Mutating a minibinder against 3-deoxy-7-phosphoheptulonate synthase

The target is 3-deoxy-7-phosphoheptulonate synthase from Streptococcus.

Target sequence: MAHVILRGAMNEYGKNEPNFYYETLLNAIERYENLGLDNPFILIDTNHDNSGKQYMEQIRIVRQSLLNRDWNEKIKKTVRGFMIESYLADGRQNQPEVFGCSITDPCLGWENTVALVEEIYTTLTK

Starting binder: QKAILELKKKNEKLVKQLGENITIVDVEEDDDDDGDELTIKYKITIPDDDDYLIIIIRFKVNN

Structure prediction before any mutation:
Amino acid sequence: MAHVILRGAMNEYGKNEPNFYYETLLNAIERYENLGLDNPFILIDTNHDNSGKQYMEQIRIVRQSLLNRDWNEKIKKTVRGFMIESYLADGRQNQPEVFGCSITDPCLGWENTVALVEEIYTTLTK
Amino acid sequence: QKAILELKKKNEKLVKQLGENITIVDVEEDDDDDGDELTIKYKITIPDDDDYLIIIIRFKVNN
């Protein structure tokens, strides 16, 4: 199965351009359909440029994507996954002073990660 | 390395607690000089719809 990861982008002015928005997703899906892909599989990267590196935005991006899936059948069949950056503690640190806190990209801590996975599960299985 | 084992156990416990429509389908470790990364892939099966959704969690483990 071939899949595509949408991570957002940085425009020529250095400003984040998220690519999980409804109209942006529809344009991407149309491009893949025009290339003859029968069953494109889109993964939304919820961090990096989509979140503007604000780790709690991962939760909002998931919620918006689930709503977009409910609103449009093409999105429901094509947006089939999320990539989440996580660790034990929320955020990041410059030096390894706190066990389980990232020193690179800011991460969603484990308690928030559990809540997010549970929210996705209950949304899809009800 | 100790965090990786802890995270594996935490993810296995979460899947068992959630229910029958979610499983771990891949566990991948990447060991480089910037630190370890643990990737766990969940598959959620959607009732009534023969579809599934994938959750990929990348854990940024410090060395």

All structures and binding effects here are computed rather than measured, so they may be mistaken.

(1) Could you tell me whether the binder mutations N21->T and F59->I improve affinity? No, predicted affinity drops, so the starting binder remains the template, the best design so far. T21 hydrogen-bonds to target Y121 but gives up asparagine's packing against Y121 and T125. The smaller I59 still meets target S86 and W110, while binder K10 loses target L88 and W110. Thinner packing at either site could be responsible.

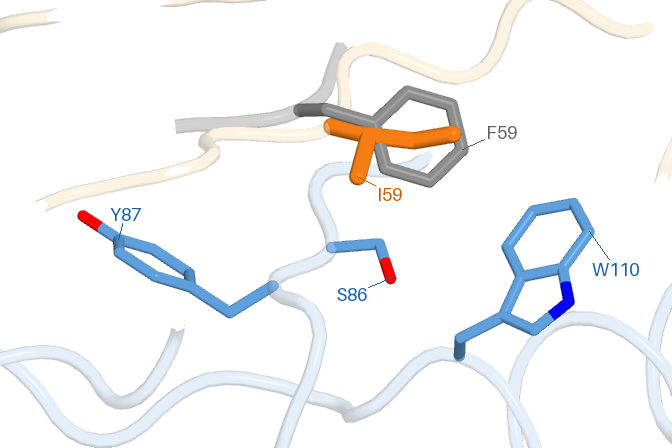
F59->I beside target S86, Y87 and W110, with the old side chain gray, the new one orange and target residues blue. Throughout, dashed lines are the polar contacts of just the one model drawn; the text goes by what most predictions agree on, which may be fewer bonds.

(2) What is your verdict on E20->R with N21->Y: a help, a hindrance, or neither? Neither, by the prediction, and the template stays. In this binder loop, R20 makes a backbone hydrogen bond to target Y121, which glutamate only grazes. Y21 reproduces asparagine's contacts with target Y121 and T125, suggesting room for a ring but little reward for it.

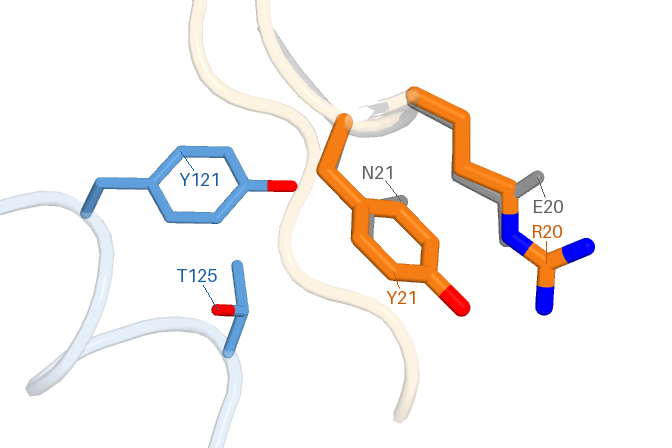
N21->Y and E20->R near target Y121 and T125.

(3) True or false: N11->W with I55->F would cost the binder some binding. True; the predicted loss is large, and the variant is dropped. On the binder helix, W11 reaches beyond target W110 to T113 and V117. On the third strand, F55 trades target I120 for F82. Binder L14 loses target V117 and binder F59 loses target W110, so the added bulk may displace neighbors that already fit.

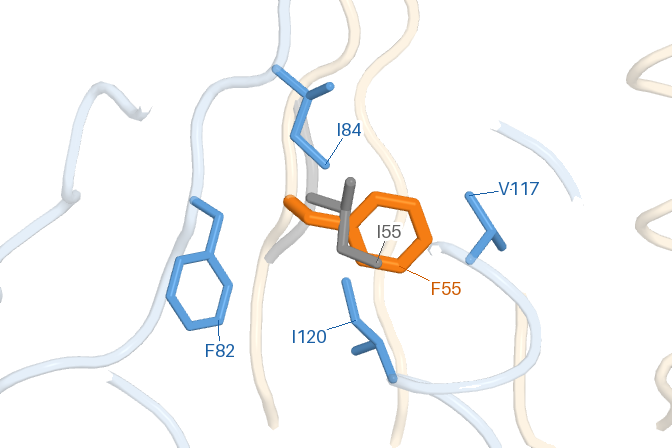
I55->F among target F82, I84, V117 and I120.

(4) Would I regret ordering A3->W, N11->Y, G19->V and R58->Y together? Probably; modelled binding gets worse, and none is kept. W3 and Y11 retain their respective target partners, F99 and W110, while V19 finds no lasting contact. Y58 replaces arginine's salt bridge to target E85 with hydrogen bonds to D45, H48 and E85. However, binder N21 lets go of target Y121 and T125, which may outweigh those gains.

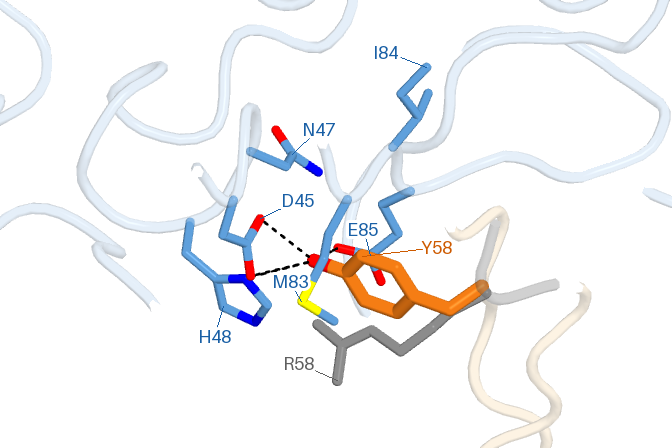
R58->Y with target D45, H48, M83, I84 and E85.

(5) Would you tell me whether N11->S and N62->Q raise affinity? No, computed affinity is steady, and the template stands. The short S11 only brushes target W110, where asparagine packs. Near the binder's end, Q62 stays against target I103 and exchanges hydrogen bonds to Y87 and C101 for one to T104. Neither asparagine appears indispensable.

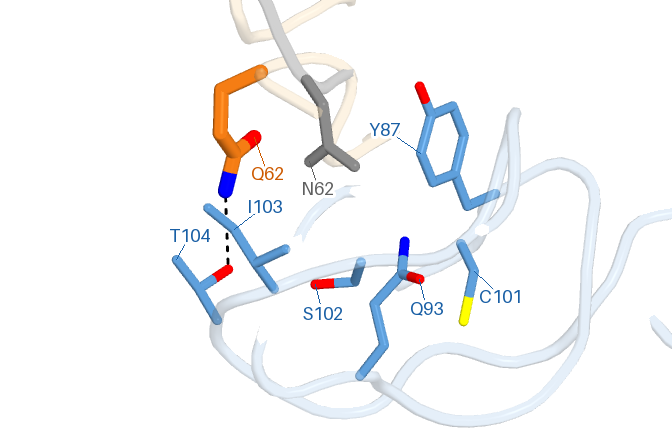
N62->Q near target Y87, C101, I103 and T104.

(6) Are A3->V and I57->F a help, a hindrance, or neither? Neither, really: expected binding is about the same, so both are set aside. V3 adds target Y87 to alanine's contact with F99. F57 spreads from target T113 onto I84 and V117. These nonpolar additions look suitable, and the contacts do not explain why they bring no gain.

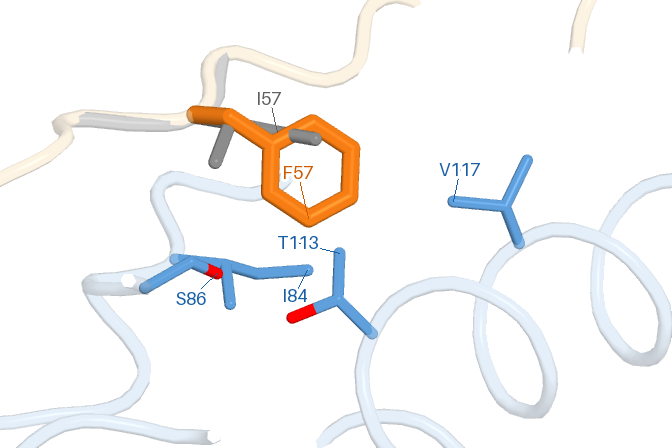
I57->F beside target I84, S86, T113 and V117.

(7) True or false: combining E6->S, L18->Y, I22->K and I44->L would sacrifice binding. True, predicted binding falls sharply, and the template is unchanged. S6 settles against target L88, and Y18 hydrogen-bonds to target E118. But Y18, K22 and L44 all lose their predecessors' packing on target Y121, and L44 also leaves L124. The likely cost is the breakup of a hydrophobic cluster around that target tyrosine, though no single mutation can be blamed.

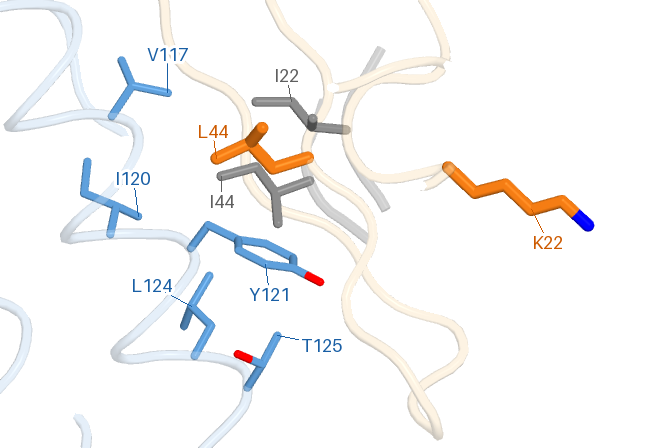
I44->L and I22->K with target I120, Y121 and L124.

(8) Is a variant with E6->L, I46->K, Y52->T and K60->P something I'd regret ordering? No, it improves predicted binding and becomes the template. L6 gives target L88 a nonpolar partner where glutamate hardly reaches. T52 leaves target F41 but adds a hydrogen bond to R80. P60 stays against target C107, giving up the salt bridge to E85 and, as proline has no amide hydrogen, the backbone bond to S86. K46 loses target L124 and sits near the like-charged K76. Binder D51 also gains a salt bridge to target R69. These mixed changes do not reveal which mutation helps.

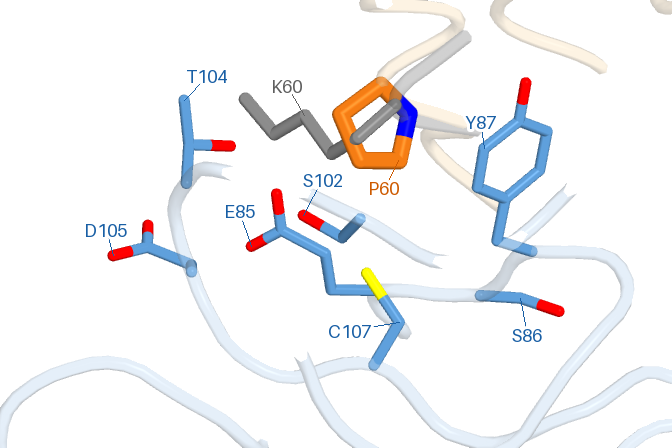
K60->P near target E85, S86, Y87 and C107.

(9) May I ask whether A3->Q and L53->F improve affinity? No, it holds steady in the prediction, and neither is adopted here. Q3 keeps target F99 but loses Y87. On the third strand, F53 preserves leucine's contacts with target R69, R80, F82 and L124 and adds G81 and I120. This site seems to accept a larger hydrophobic side chain without needing one.

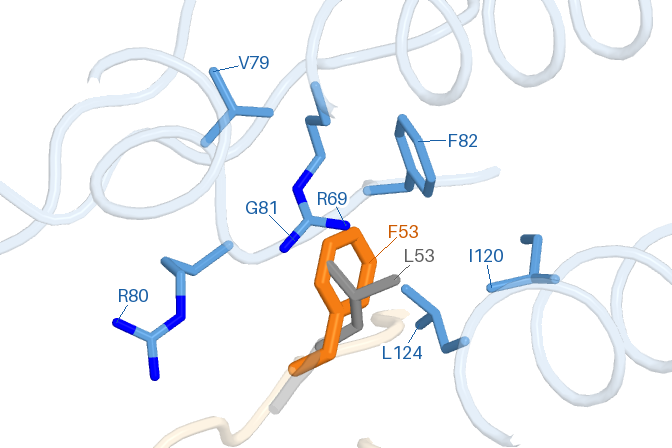
L53->F among target R69, R80, F82, I120 and L124.

(10) How would you judge K10->R, L18->W, L53->I and P60->M: help, hindrance, or neither? A severe hindrance to modelled binding, so the template stays. R10 keeps lysine's partners, but W18 shifts from target Y121 toward V117, I53 loses target R69 and F82, and M60 leaves target C107. Isoleucine branches closer to the backbone than leucine, which may limit its reach. Any of these losses could contribute.

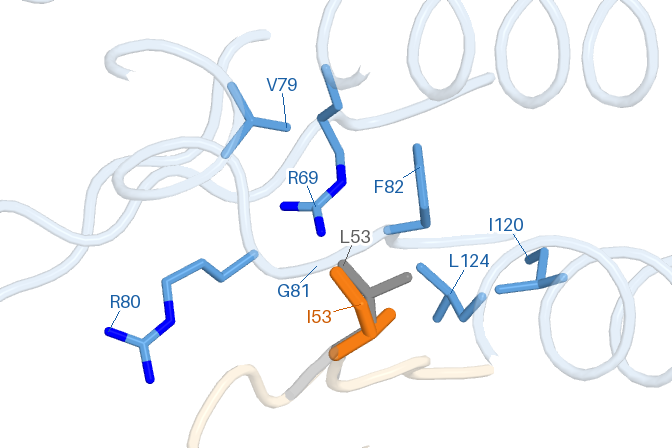
L53->I with target R69, R80, F82 and L124.

(11) True or false: K10->A, T45->V, L53->Y and F59->I together would weaken binding. True, by the prediction, and none is carried forward. A10 no longer reaches target L88, and position 45 goes from marginal contact to no steady contact. Y53 loses target R69 and F82, which phenylalanine keeps, so its hydroxyl may be unwelcome. I59 exchanges target S86 and W110 for Y87. As in variant 1, removing the ring at position 59 accompanies a decline.

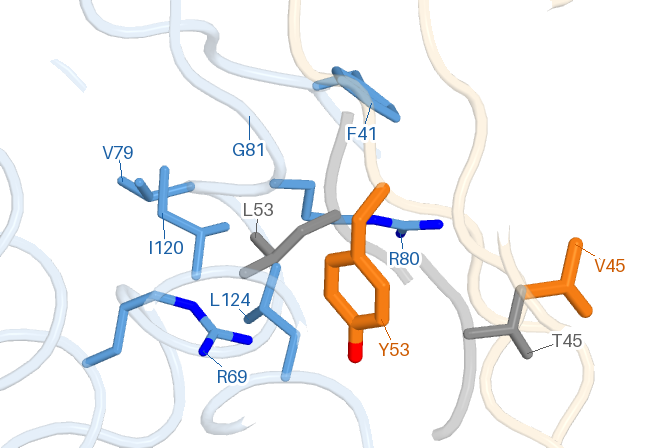
L53->Y and T45->V near target R69, R80, I120 and L124.

(12) Would I be sorry to order L18->T, E20->D, I55->H and I57->L? Very probably; computed binding is far worse, and the variant is discarded. T18 loses leucine's hold on target E118 and Y121, and D20 has no stable partner. L57 sits more firmly against target I84 and T113. H55 hydrogen-bonds to the backbone of target F82 but leaves V117. A polar ring in these nonpolar surroundings may be costly, as may shortening position 18.

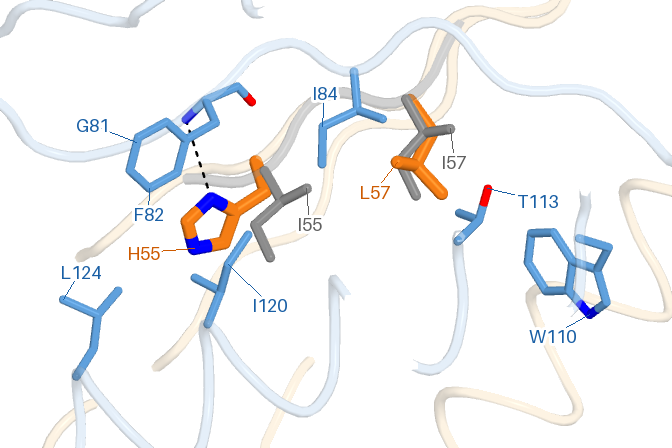
I55->H and I57->L among target F82, I84, T113 and I120.

(13) Could you say whether D49->T and D51->G increase affinity? No, expected affinity is level, and the template is retained. Binder loop position 49 has no lasting contact before or after. G51 gives up aspartate's salt bridge to target R69 and its packing on L124, which suggests that this charge pair contributes little.

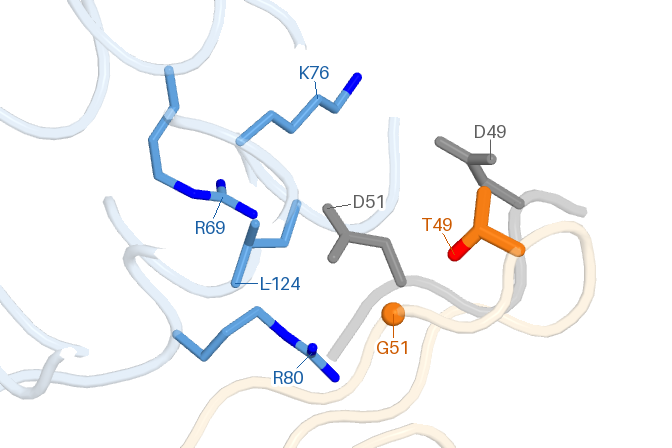
D51->G and D49->T with target R69, K76, R80 and L124.

(14) Do I44->F and I57->Y help binding, hinder it, or neither? They are predicted to hinder it and are left behind. F44 adds target V117 to isoleucine's contacts with I120, Y121 and L124. Y57 presses against target I84, S86, T113 and V117, which isoleucine only skims. Yet binder L18 loses target E118, so rings converging on V117 may crowd the binder helix.

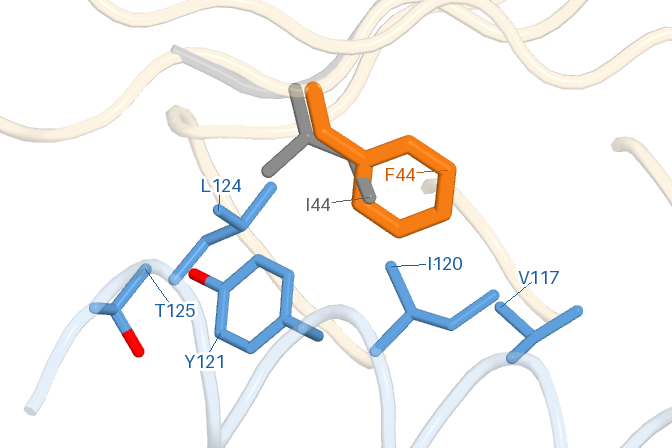
I44->F beside target V117, I120, Y121 and L124.

(15) True or false: T45->F with T52->E would cost some binding. False; modelled binding is retained, with no change of template. Like threonine, F45 merely brushes target L124 and T125. E52 loses threonine's hydrogen bonds to target R80 and forms no salt bridge despite the opposite charge. Both positions appear tolerant.

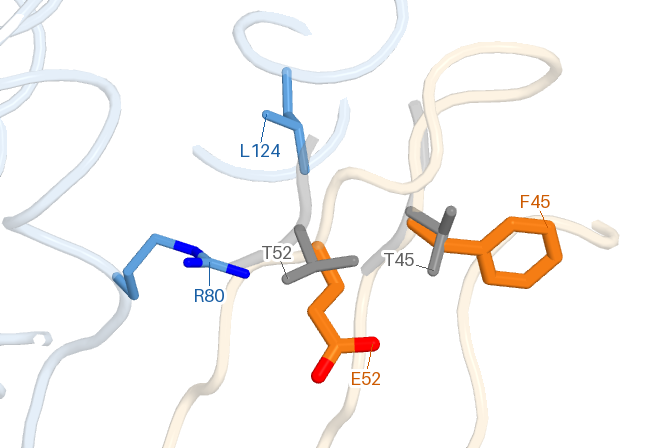
T52->E and T45->F near target R80 and L124.

(16) Is Y42->W with I44->L an order I'd regret? Probably; predicted binding weakens, so the template stands. On the second strand, W42 rests against target V117, whereas tyrosine only grazes W110. L44 keeps isoleucine's partners. Binder L18 loses target E118, and binder N21 loses target T125. As in variant 14, added bulk near V117 may disturb the end of the binder helix, although leucine's shape could also matter.

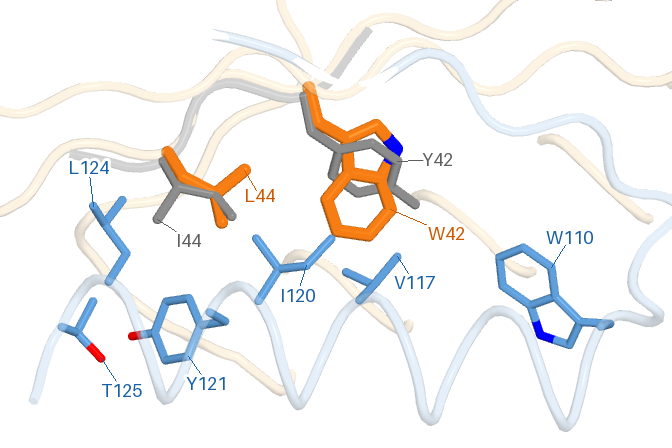
I44->L and Y42->W with target W110, V117, I120, Y121 and L124.

(17) Would you kindly tell me whether A3->Q and K46->I improve affinity? Yes, predicted affinity improves, and this variant becomes the template. Q3 touches target Y87 and F99, as alanine does. Restoring I46 removes a positive charge near target K76 and recovers packing on L124, while binder N21 regains its backbone hydrogen bond to target Y121. Since A3->Q also appears in the neutral variant 9, isoleucine is the likelier cause, though it is not tested alone.

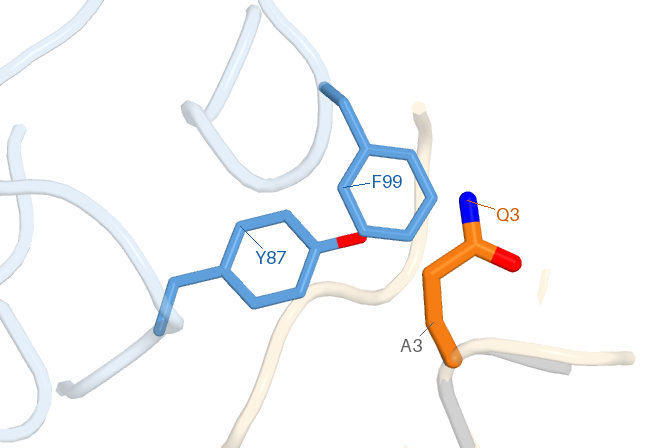
A3->Q beside target Y87 and F99.

(18) What is your verdict on N21->Y with I56->L: help, hindrance, or neither? Neither, as computed, so the template is kept. Y21 again matches asparagine's contacts. L56 preserves both the packing on target L43 and M83 and the backbone hydrogen bonds to F82 and I84, as might be expected of a conservative swap in a paired strand.

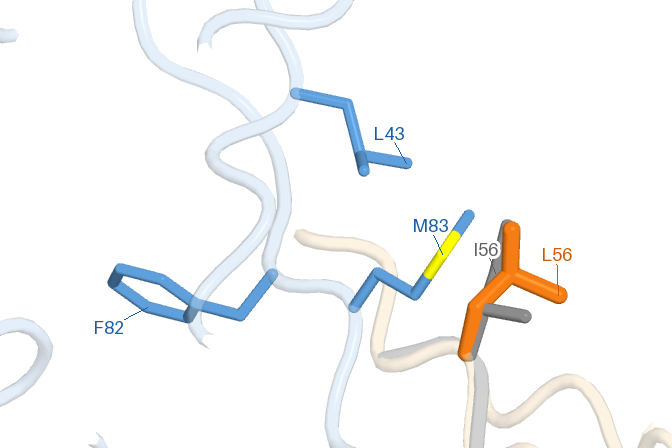
I56->L near target L43, F82 and M83.

(19) True or false: N11->S, N21->Y, T52->E and N62->Q together would reduce binding. False; binding is predicted to hold, and the template remains. Y21 stays on target Y121 and T125. S11 and E52 fall back to slight contact with target W110 and R80, respectively. Q62 still rests on target I103 but loses the hydrogen bonds to I103 and T104. The surrendered contacts seem dispensable even in combination.

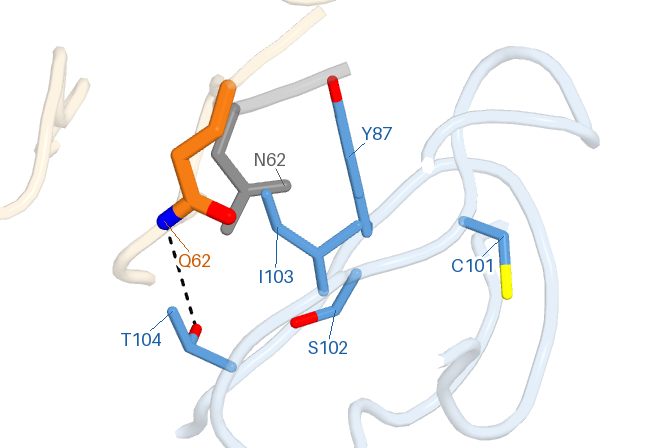
N62->Q with target Y87, C101, I103 and T104.

The best design overall is variant 17, which differs from the start by A3->Q, E6->L, Y52->T and K60->P: QKQILLLKKKNEKLVKQLGENITIVDVEEDDDDDGDELTIKYKITIPDDDDTLIIIIRFPVNN

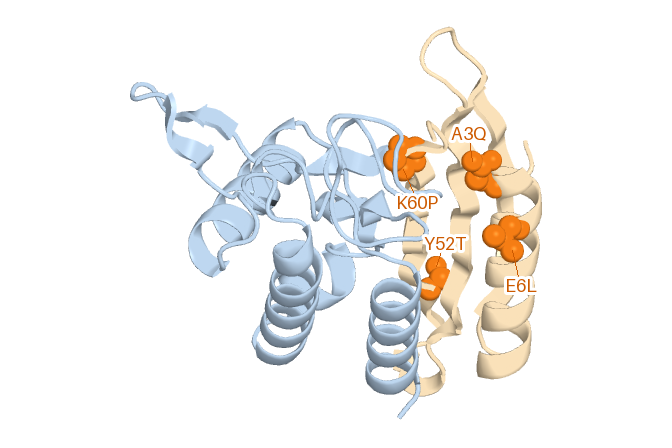
The whole final complex, with the target pale blue, the binder pale orange and side chains that differ from the start as orange spheres.

What does this target want from a binder? The predictions favor a paired strand flanked by well-fitted hydrophobic side chains. Binder I54, I56 and R58 form backbone hydrogen bonds along target R80, F82, I84 and S86. Between them and on either side, the predictions favor leucine or phenylalanine at binder position 53 to reach target F82, isoleucine at 55 against target I120, and phenylalanine at 59 against target W110.

They also favor aliphatic residues, binder L18, I22, I44 and I46, around target Y121 and L124. Every variant that replaces L18 loses its packing on Y121 and is predicted to bind far worse. Along the helix, binder L6, L7, K10 and L14 cover the target surface formed by L88, W110, V114 and V117. Binder positions 45, 49, 51, 52 and 62 look more forgiving.

The predictions argue against polar or charged residues in the cluster around target Y121 and L124, a positive charge beside target K76, rings at binder position 55, and bulk that crowds the helix near target V117. Extra contacts alone do not ensure better predicted binding. Because every variant combines mutations, each preference for a single position remains an inference.